# Reshaping an antibody's interface with a phage tail assembly chaperone

The starting design is an antibody Fv, with a heavy chain (HC) and a light chain (LC), modelled against a phage tail assembly chaperone from Burkholderiaceae.

Target: MLITIIREKYPVLEHGRDFFVGHPIDERSGKQCGEPFIAVWRSTEIAQPDADLLRQEFSANEGTYRTLLARTYRDRLLRASDARVNVPPDAPESFRANAAAWEQYRQALRELTGQPGFPFDIQWPVAPV

Starting design: VH: EVQLVESGGGLVQPGKSLKLSCEASGFFFYFNDDHWVRQAPGRGLESVAYINDVGSEIKYADAVKGRFTVSRDNAKNLLFLQMNILKSEDTAMYYCARDYEDLLYWGQGTMVTVSS VL: DIQMTQSPSSLPASLGDRVTINCQASQDIRNRLNWYQQKPGKAPKLLIYYAKKLLDGVPSRFSGSGSGRDSSFTISSLESEDIGSYYCQQGYSPPLTFGPGTKLEIK

A model of the two together, with the target as the first chain:
Amino acid sequence: MLITIIREKYPVLEHGRDFFVGHPIDERSGKQCGEPFIAVWRSTEIAQPDADLLRQEFSANEGTYRTLLARTYRDRLLRASDARVNVPPDAPESFRANAAAWEQYRQALRELTGQPGFPFDIQWPVAPV
Amino acid sequence: EVQLVESGGGLVQPGKSLKLSCEASGFFFYFNDDHWVRQAPGRGLESVAYINDVGSEIKYADAVKGRFTVSRDNAKNLLFLQMNILKSEDTAMYYCARDYEDLLYWGQGTMVTVSS
Amino acid sequence: DIQMTQSPSSLPASLGDRVTINCQASQDIRNRLNWYQQKPGKAPKLLIYYAKKLLDGVPSRFSGSGSGRDSSFTISSLESEDIGSYYCQQGYSPPLTFGPGTKLEIK
């Protein structure tokens, strides 16, 4: 997750513009065969971080990083489902029942951080059909 | 190590249905857009379906609209392609692909053959 | 959708030749272009991303260039293991779209 860690620490920087991450691959199999690394760093205001130190910082602060990412993804899921609960009162009963299921889903998302295993063992709610 | 594995392919008669699955492993975070890409024998690569990380944006190739449905189960790291009303022109190798940290990862493919 | 074209469609070449494959997008895709090699019966193998960045382990005889609408892929000295089909693919805007492919063959 090297790109994700860099974006979190330095939100002004863009992958593909300000830095490039390389992915080592095995020449014969074509499969990824090692850790991603910082191939190019263009910022003059922010010193290039050491990729191994970034991974160590992630490991040392894993609960904090996992909490941040889980909340970000939850908030995206909530926004993506906004339209699902806005059903006219005169809509067919099946649509209104579906909106109630979506509201239960959204409530489970709002309660995500209260799960006993949060943020390491998260039981993500399953979206209605 | 990240990996994608497709399953559910096979030989099926025209007009029948088939559901493909793609199991993702080694992906640490949830911000991944997913794709189904197919390749008919002797032909090029064709995107079939796209679904973003939260399921709010879905796109299909014109040839499969109304017949195919893409979905994902983020809790189980699964991607699906429900293929209904299959036609002989749907015969192809089907790959799942995942956009993860601006790099596209591919499965090895599952073959779907639609023949009488 | 962004249309991708690719030339030539078939490329017979001799060992040691320098070969170039061109790719054009219907609109500006900045540097969001990938190049793949595909062997018969195998999944596509990514060689180059962001138009010109080689994945580690990809031989240095492969290179990419270009941005915007026009990109190219070059093999500086063709080897027998380079036979296969080559595809460009834009990653700028979904859905993913691919060039029609270039079949590279040894004369």
């Amino acid at each position: 997750m090297l790109i994700t860690i860099i974006r979190e620490k330095y939100p002004v920087l863009e992958h593909g513009r300000d830095f490039f991450v390389g992915h080592p691959i095995d020449e014969r199999s074509g499969k990824q065969c090692g850790e991603p690394f910082i191939a190019v760093w263009r910022s003059t205001e922010i010193a290039q971080p050491d990729a191994d130190l970034l991974r160590q910082e992630f490991s040392a602060n894993e609960g904090t990083y996992r909490t941040l990412l889980a909340r970000t993804y939850r908030d995206r899921l909530l926004r993506a489902s906004d339209a699902r609960v806005n059903v006219p009162p005169d809509a067919p009963e099946s649509f209104r029942a579906n909106a109630a299921a979506w509201e239960q889903y959204r409530q489970a998302l709002r309660e995500l951080t209260g799960q006993p295993g949060f943020p390491f063992d998260i039981q993500w709610p399953v979206a209605p059909v | 190590e990240v990996q994608l594995v497709e399953s559910g392919g096979g030989l099926v008669q025209p007009g029948k249905s088939l559901k493909l699955s793609c199991e993702a492993s080694g992906f640490f975070f949830y911000f991944n857009d997913d794709h189904w890409v197919r390749q008919a024998p002797g032909r090029g690569l064709e995107s079939v379906a796209y679904i973003n990380d939260v399921g709010s944006e879905i796109k299909y190739a014109d040839a499969v609209k109304g017949r195919f449905t893409v979905s994902r189960d983020n809790a189980k790291n699964l991607l699906f392609l429900q293929m209904n009303i299959l036609k002989s022109e749907d015969t192809a190798m089907y790959y799942c692909a995942r956009d993860y940290e601006d790099l596209l990862y591919w499965g090895q493919g599952t073959m779907v053959t639609v023949s009488s | 959708d962004i249309q991708m074209t690719q030339s030539p469609s078939s490329l017979p070449a001799s060992l040691g030749d320098r070969v170039t494959i061109n790719c054009q997008a219907s609109q500006d895709i900045r540097n969001r272009l990938n190049w793949y090699q595909q062997k018969p019966g195998k999944a596509p193998k990514l060689l180059i991303y962001y138009a010109k960045k080689l994945l580690d382990g990809v031989p240095s005889r492969f290179s990419g260039s270009g941005s915007g609408r026009d990109s190219s892929f070059t093999i500086s000295s063709l080897e027998s293991e380079d036979i296969g089909s080559y595809y460009c693919q834009q990653g700028y805007s979904p859905p993913l779209t691919f060039g029609p492919g270039t079949k590279l063959e040894i004369k």

Numbering runs sequentially along each chain, and residues without HC or LC belong to the target. CDR-H1 and CDR-H2 lie against the helix bearing Y73 and R76, while CDR-H3 reaches the target's N-terminus, H15 and H23. CDR-L2 and nearby framework follow the stretch from F20 to E27.

All structures and binding changes here are computed, not measured. Each mutant is compared with the baseline, the best design so far.

## 1. HC V54H + LC N31D

If I introduce HC V54H + LC N31D, does predicted binding go down? Yes, it drops. In CDR-H2, HC V54 packs against Y73, R76, L77 and A80, while LC N31 in CDR-L1 only grazes G16 and F20. The mutant has no reliable pose, and neither the polar ring nor the new charge can be blamed alone.

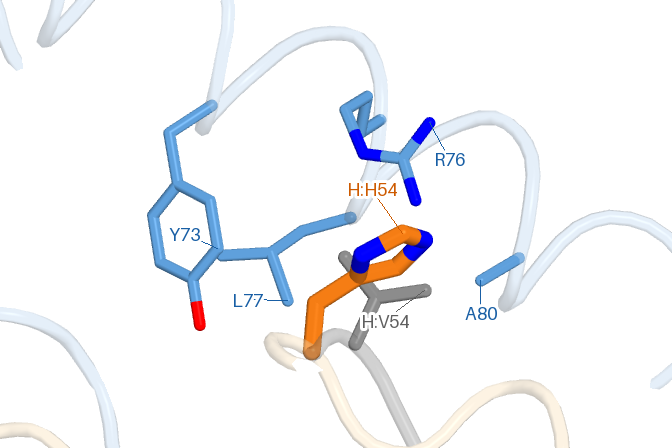
HC V54H, overlaid on the earlier pose, is shown with Y73, R76, L77 and A80 (old side chain gray, new orange, target blue). Throughout, dashed lines are the polar contacts of just the one model drawn; the text follows the consensus of the predictions, so the two can differ.

## 2. HC L103G

Does HC L103G retain less predicted affinity than the baseline? Yes, it retains less. The CDR-H3 leucine rests against H23. Glycine removes that side chain and may loosen the loop, although the mutant's placement is too uncertain to confirm either explanation.

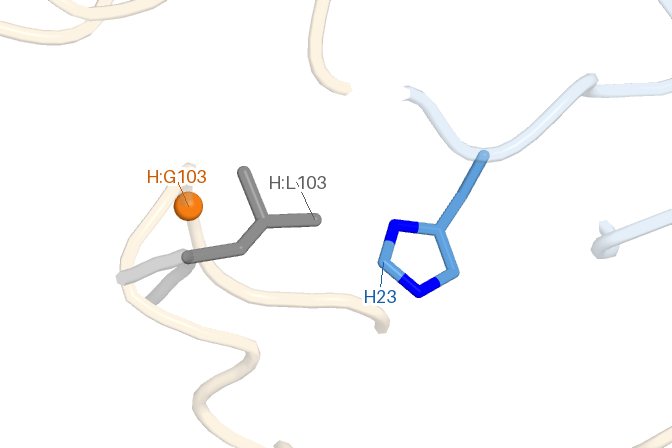
HC L103G is shown beside H23.

## 3. HC V54Y

I'm deciding whether to order HC V54Y: is it expected to bind better or worse? Worse. No dependable pose emerges, but a large, rigid ring plausibly fits poorly where valine nestles against the helix between Y73 and A80.

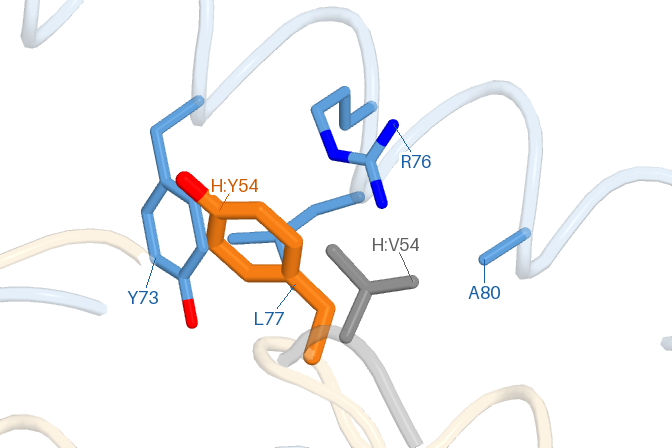
HC V54Y, overlaid on the earlier pose, is shown with Y73, R76, L77 and A80.

## 4. HC V54I

Does HC V54I show enhanced predicted affinity? Yes, and it becomes the baseline. Isoleucine keeps the packing against Y73, R76 and L77. Both this position and HC S56 lose touch with A80, while HC F29 reaches A70. The site seems to welcome a little more hydrocarbon in a valine-like, branched shape.

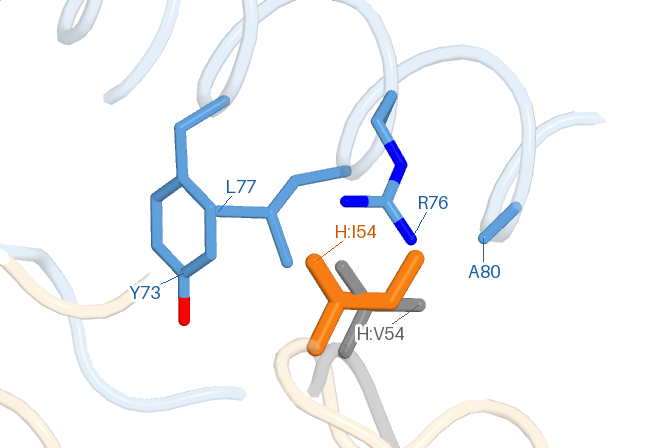
HC V54I is shown with Y73, R76, L77 and A80.

## 5. LC K53F

Is LC K53F likely to harm binding? No, it is predicted to help, and it is carried forward. The CDR-L2 lysine lies on F20 with its positive charge close to R42. Phenylalanine keeps the F20 contact, probably benefiting from ring-to-ring packing and relief of that repulsion. HC F29 meanwhile lets go of A70.

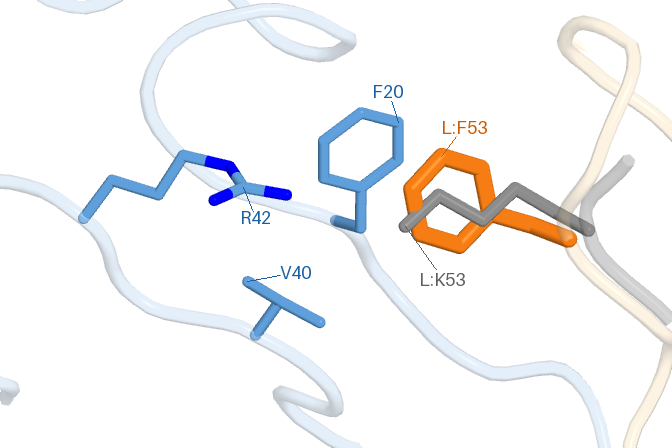
LC K53F is shown with F20, V40 and R42.

## 6. HC E101N

Briefly, what does HC E101N do to predicted binding? It impairs it severely. This CDR-H3 glutamate hydrogen-bonds to the backbone from M1 through T4 and to the T4 side chain, and packs against M1 and I3. An acid suits the exposed backbone NH groups at a helix's start. Shorter, neutral asparagine probably cannot cap it as well, though the mutant's pose is unresolved.

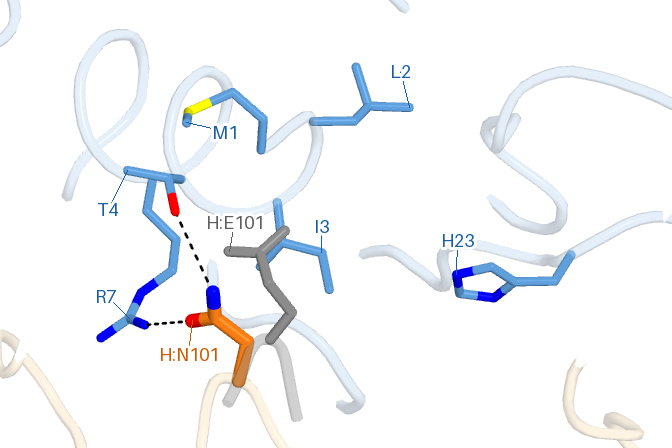
HC E101N is shown with M1, L2, I3, T4, R7 and H23.

## 7. HC D102G

If I introduce HC D102G, does modelled binding fall? Yes, sharply. This CDR-H3 aspartate forms a salt bridge with R7 and a hydrogen bond with H15, whereas glycine makes no lasting contact. The pose shifts and the CDR-H1 aromatics rearrange their contacts, suggesting that the acid helps position the whole antibody.

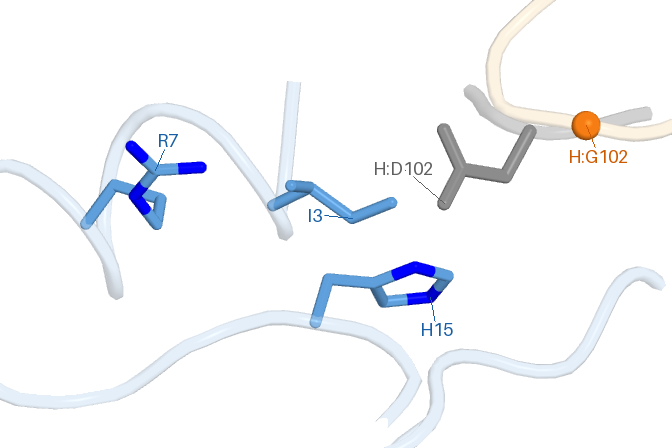
HC D102G is shown with I3, R7 and H15.

## 8. HC F28I

Does HC F28I retain less computed affinity than the baseline? Yes. In CDR-H1, the phenylalanine spans M1, F58, R66 and L69, but isoleucine reaches only M1. Hydrophobicity alone appears insufficient here without the reach of a ring.

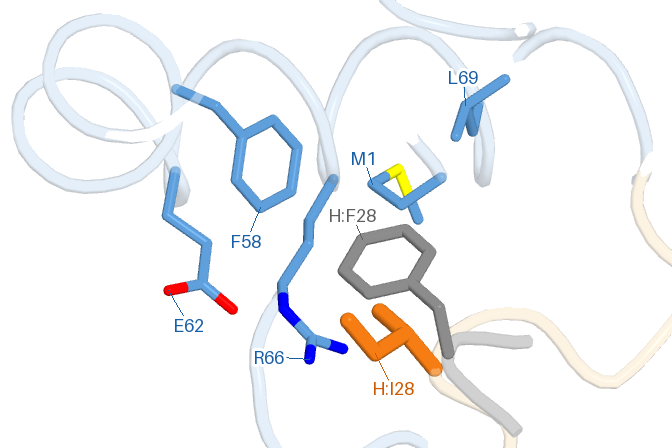
HC F28I is shown with M1, F58, E62, R66 and L69.

## 9. HC L103F + LC D56Y

Before I order HC L103F + LC D56Y, is it predicted to bind better or worse? Better, and both substitutions join the baseline. HC F103 keeps leucine's H23 contact and adds I25. In CDR-L2, LC Y56 trades packing against P24 and F37 for C33, and its backbone hydrogen bonds move from H23 and I25 to I25 and E27.

HC F29 also gains Y73, while HC Y105 loses its hydrogen bond to Q32. Either new ring may improve packing, but their contributions cannot be separated.

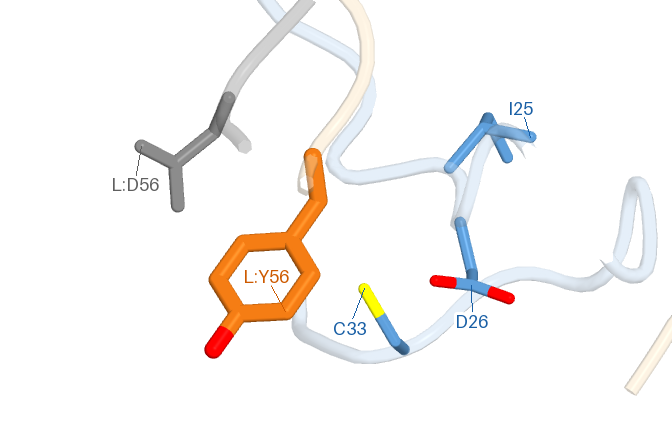
LC D56Y is shown with I25, D26 and C33, with the old binder overlaid on the new pose.

## 10. LC L55Y

Does LC L55Y enhance predicted affinity? No, it diminishes it. The CDR-L2 leucine sits against I25 and E27, whereas tyrosine merely brushes I25. The pose shifts and HC F103 loses I25, which new contacts with H23 and Q32 apparently fail to offset. The ring may be too bulky for this spot.

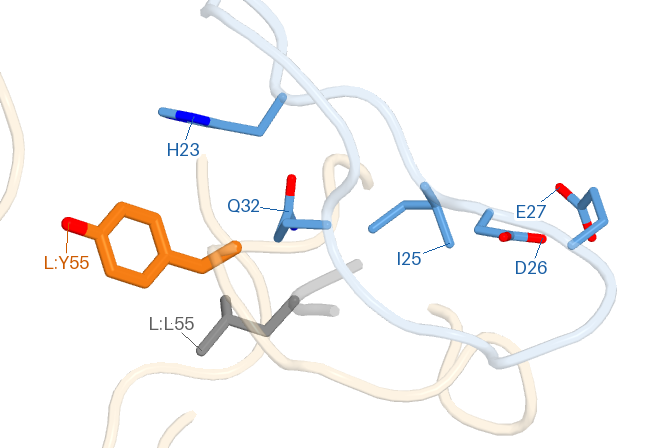
LC L55Y is shown with H23, I25, D26, E27 and Q32.

## 11. LC R30Y

Is LC R30Y likely to be harmful? No, the model favors it, and it is kept. The CDR-L1 arginine's salt bridge with E14 disappears, and tyrosine finds no stable partner. Nearby, LC R32 gains a hydrogen bond to the H15 backbone. The benefit may be indirect, since the tyrosine's own contacts do not explain it.

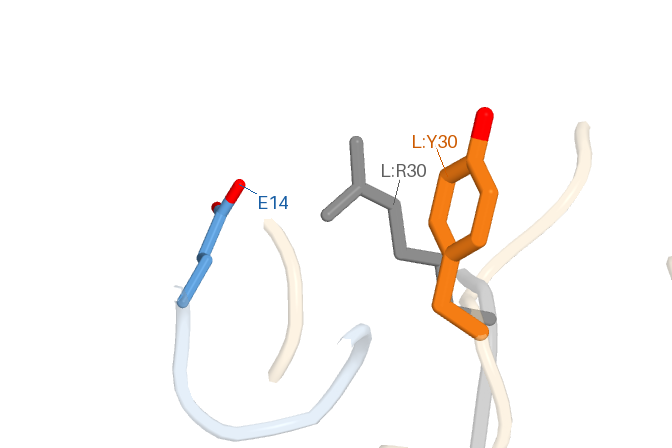
LC R30Y is shown beside E14.

## 12. HC F28W + LC F53L

In short, how does HC F28W + LC F53L affect predicted binding? It impairs it. HC W28 touches the same residues as phenylalanine. LC L53 keeps A39 but gives up F20 and G22, which LC N31 and LC Y49 respectively pick up, and the salt bridge from HC E1 to K31 is lost. The smaller leucine is a plausible cause, but tryptophan could also contribute.

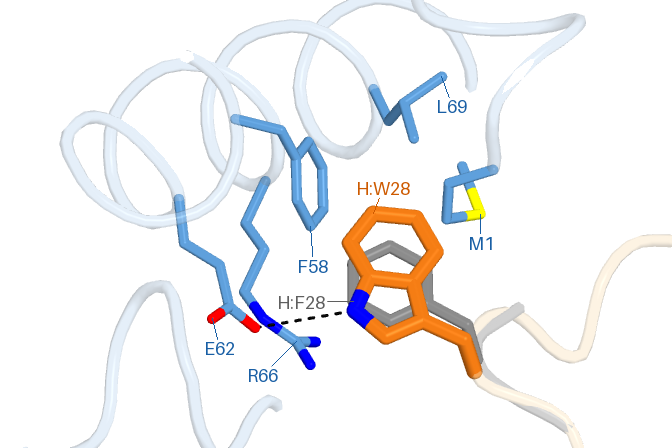
HC F28W is shown with M1, F58, E62, R66 and L69.

## 13. LC Y49G

If I make LC Y49G, does computed binding go down? Yes, steeply. This framework tyrosine packs against H23 and hydrogen-bonds to its backbone, and glycine does neither. The bonds from HC E101 to H23 and from LC R32 to H15 also vanish. Despite new contacts elsewhere, the tyrosine's loss seems to unsettle the surrounding interface.

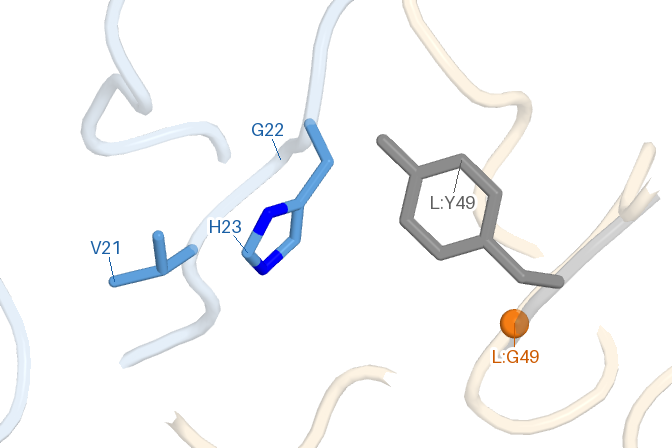
LC Y49G is shown with V21, G22 and H23.

## 14. LC N31M

Does LC N31M retain less predicted affinity? No, it holds more and becomes the baseline. Asparagine has no consistent contact here, while methionine packs against F20. A long, flexible, nonpolar side chain plausibly suits that ring. Across the interface, HC F29 and HC Y30 gain packing as HC F31 loses some, so the benefit may not be entirely local.

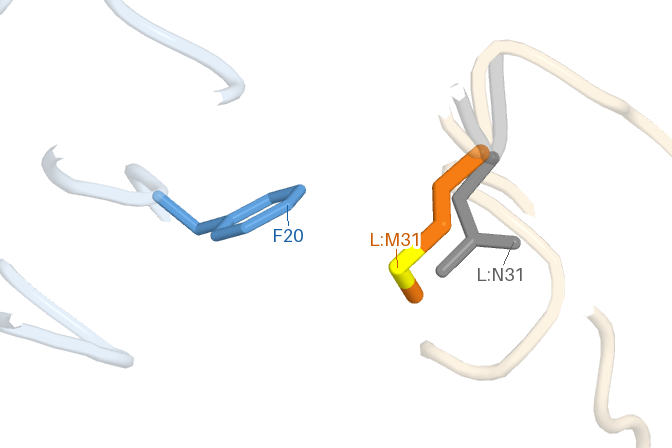
LC N31M is shown beside F20.

## 15. HC F103D

Should I expect HC F103D to bind better or worse? Far worse, by prediction. Phenylalanine covers H23 and I25, but aspartate hardly reaches H23, and CDR-H1 contacts reshuffle. Together with the glycine mutant, this suggests that the position needs nonpolar bulk.

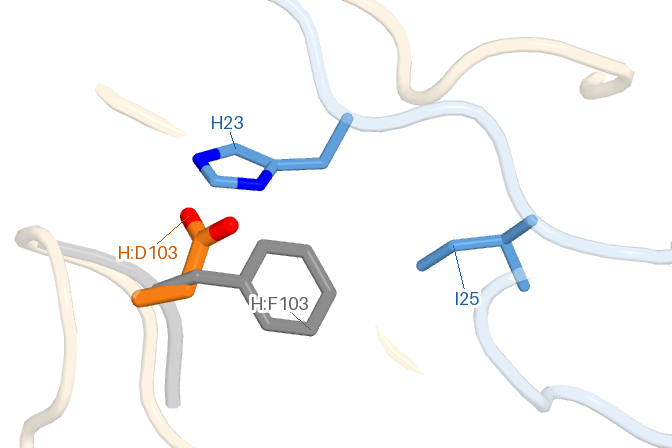
HC F103D is shown with H23 and I25.

## What does this target want from a binder?

The best design carries HC V54I + L103F and LC R30Y + N31M + K53F + D56Y. It is predicted to bind far better than the start, with a confidently modelled interface.

Final design: VH: EVQLVESGGGLVQPGKSLKLSCEASGFFFYFNDDHWVRQAPGRGLESVAYINDIGSEIKYADAVKGRFTVSRDNAKNLLFLQMNILKSEDTAMYYCARDYEDFLYWGQGTMVTVSS VL: DIQMTQSPSSLPASLGDRVTINCQASQDIYMRLNWYQQKPGKAPKLLIYYAKFLLYGVPSRFSGSGSGRDSSFTISSLESEDIGSYYCQQGYSPPLTFGPGTKLEIK

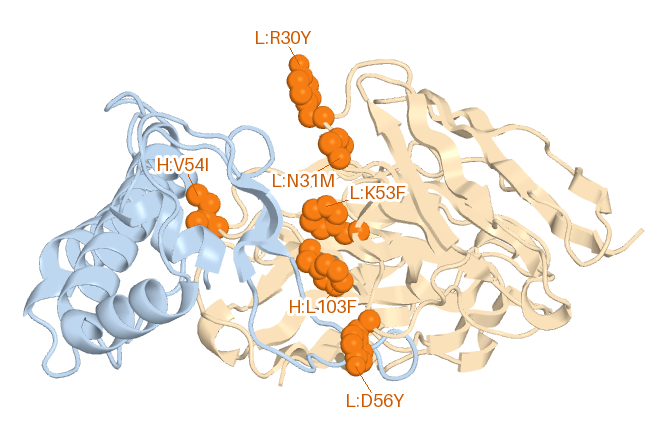
The final complex is shown with the target pale blue, the binder pale orange and the changed side chains as orange spheres.

The predictions favor a polar anchor flanked by well-fitted nonpolar packing. The anchor is HC E101 at the target's N-terminus and HC D102 by H15, with LC Y49 holding H23.

Around it, they favor phenylalanine at HC 28, isoleucine at HC 54 against the Y73 helix, and a large hydrophobe at HC 103 over H23 and I25. On the light chain, F20 suits LC F53 and LC M31, and I25 suits LC L55. LC Y30 is favored without a clear direct contact, and LC Y56 is supported only alongside HC F103.

The predictions argue against removing either anchoring acid or the LC Y49 ring, placing glycine or aspartate at HC 103, and keeping a positive charge near R42. Larger is not always better: tyrosine is disfavored at both HC 54 and LC 55, where branched aliphatic side chains appear to fit.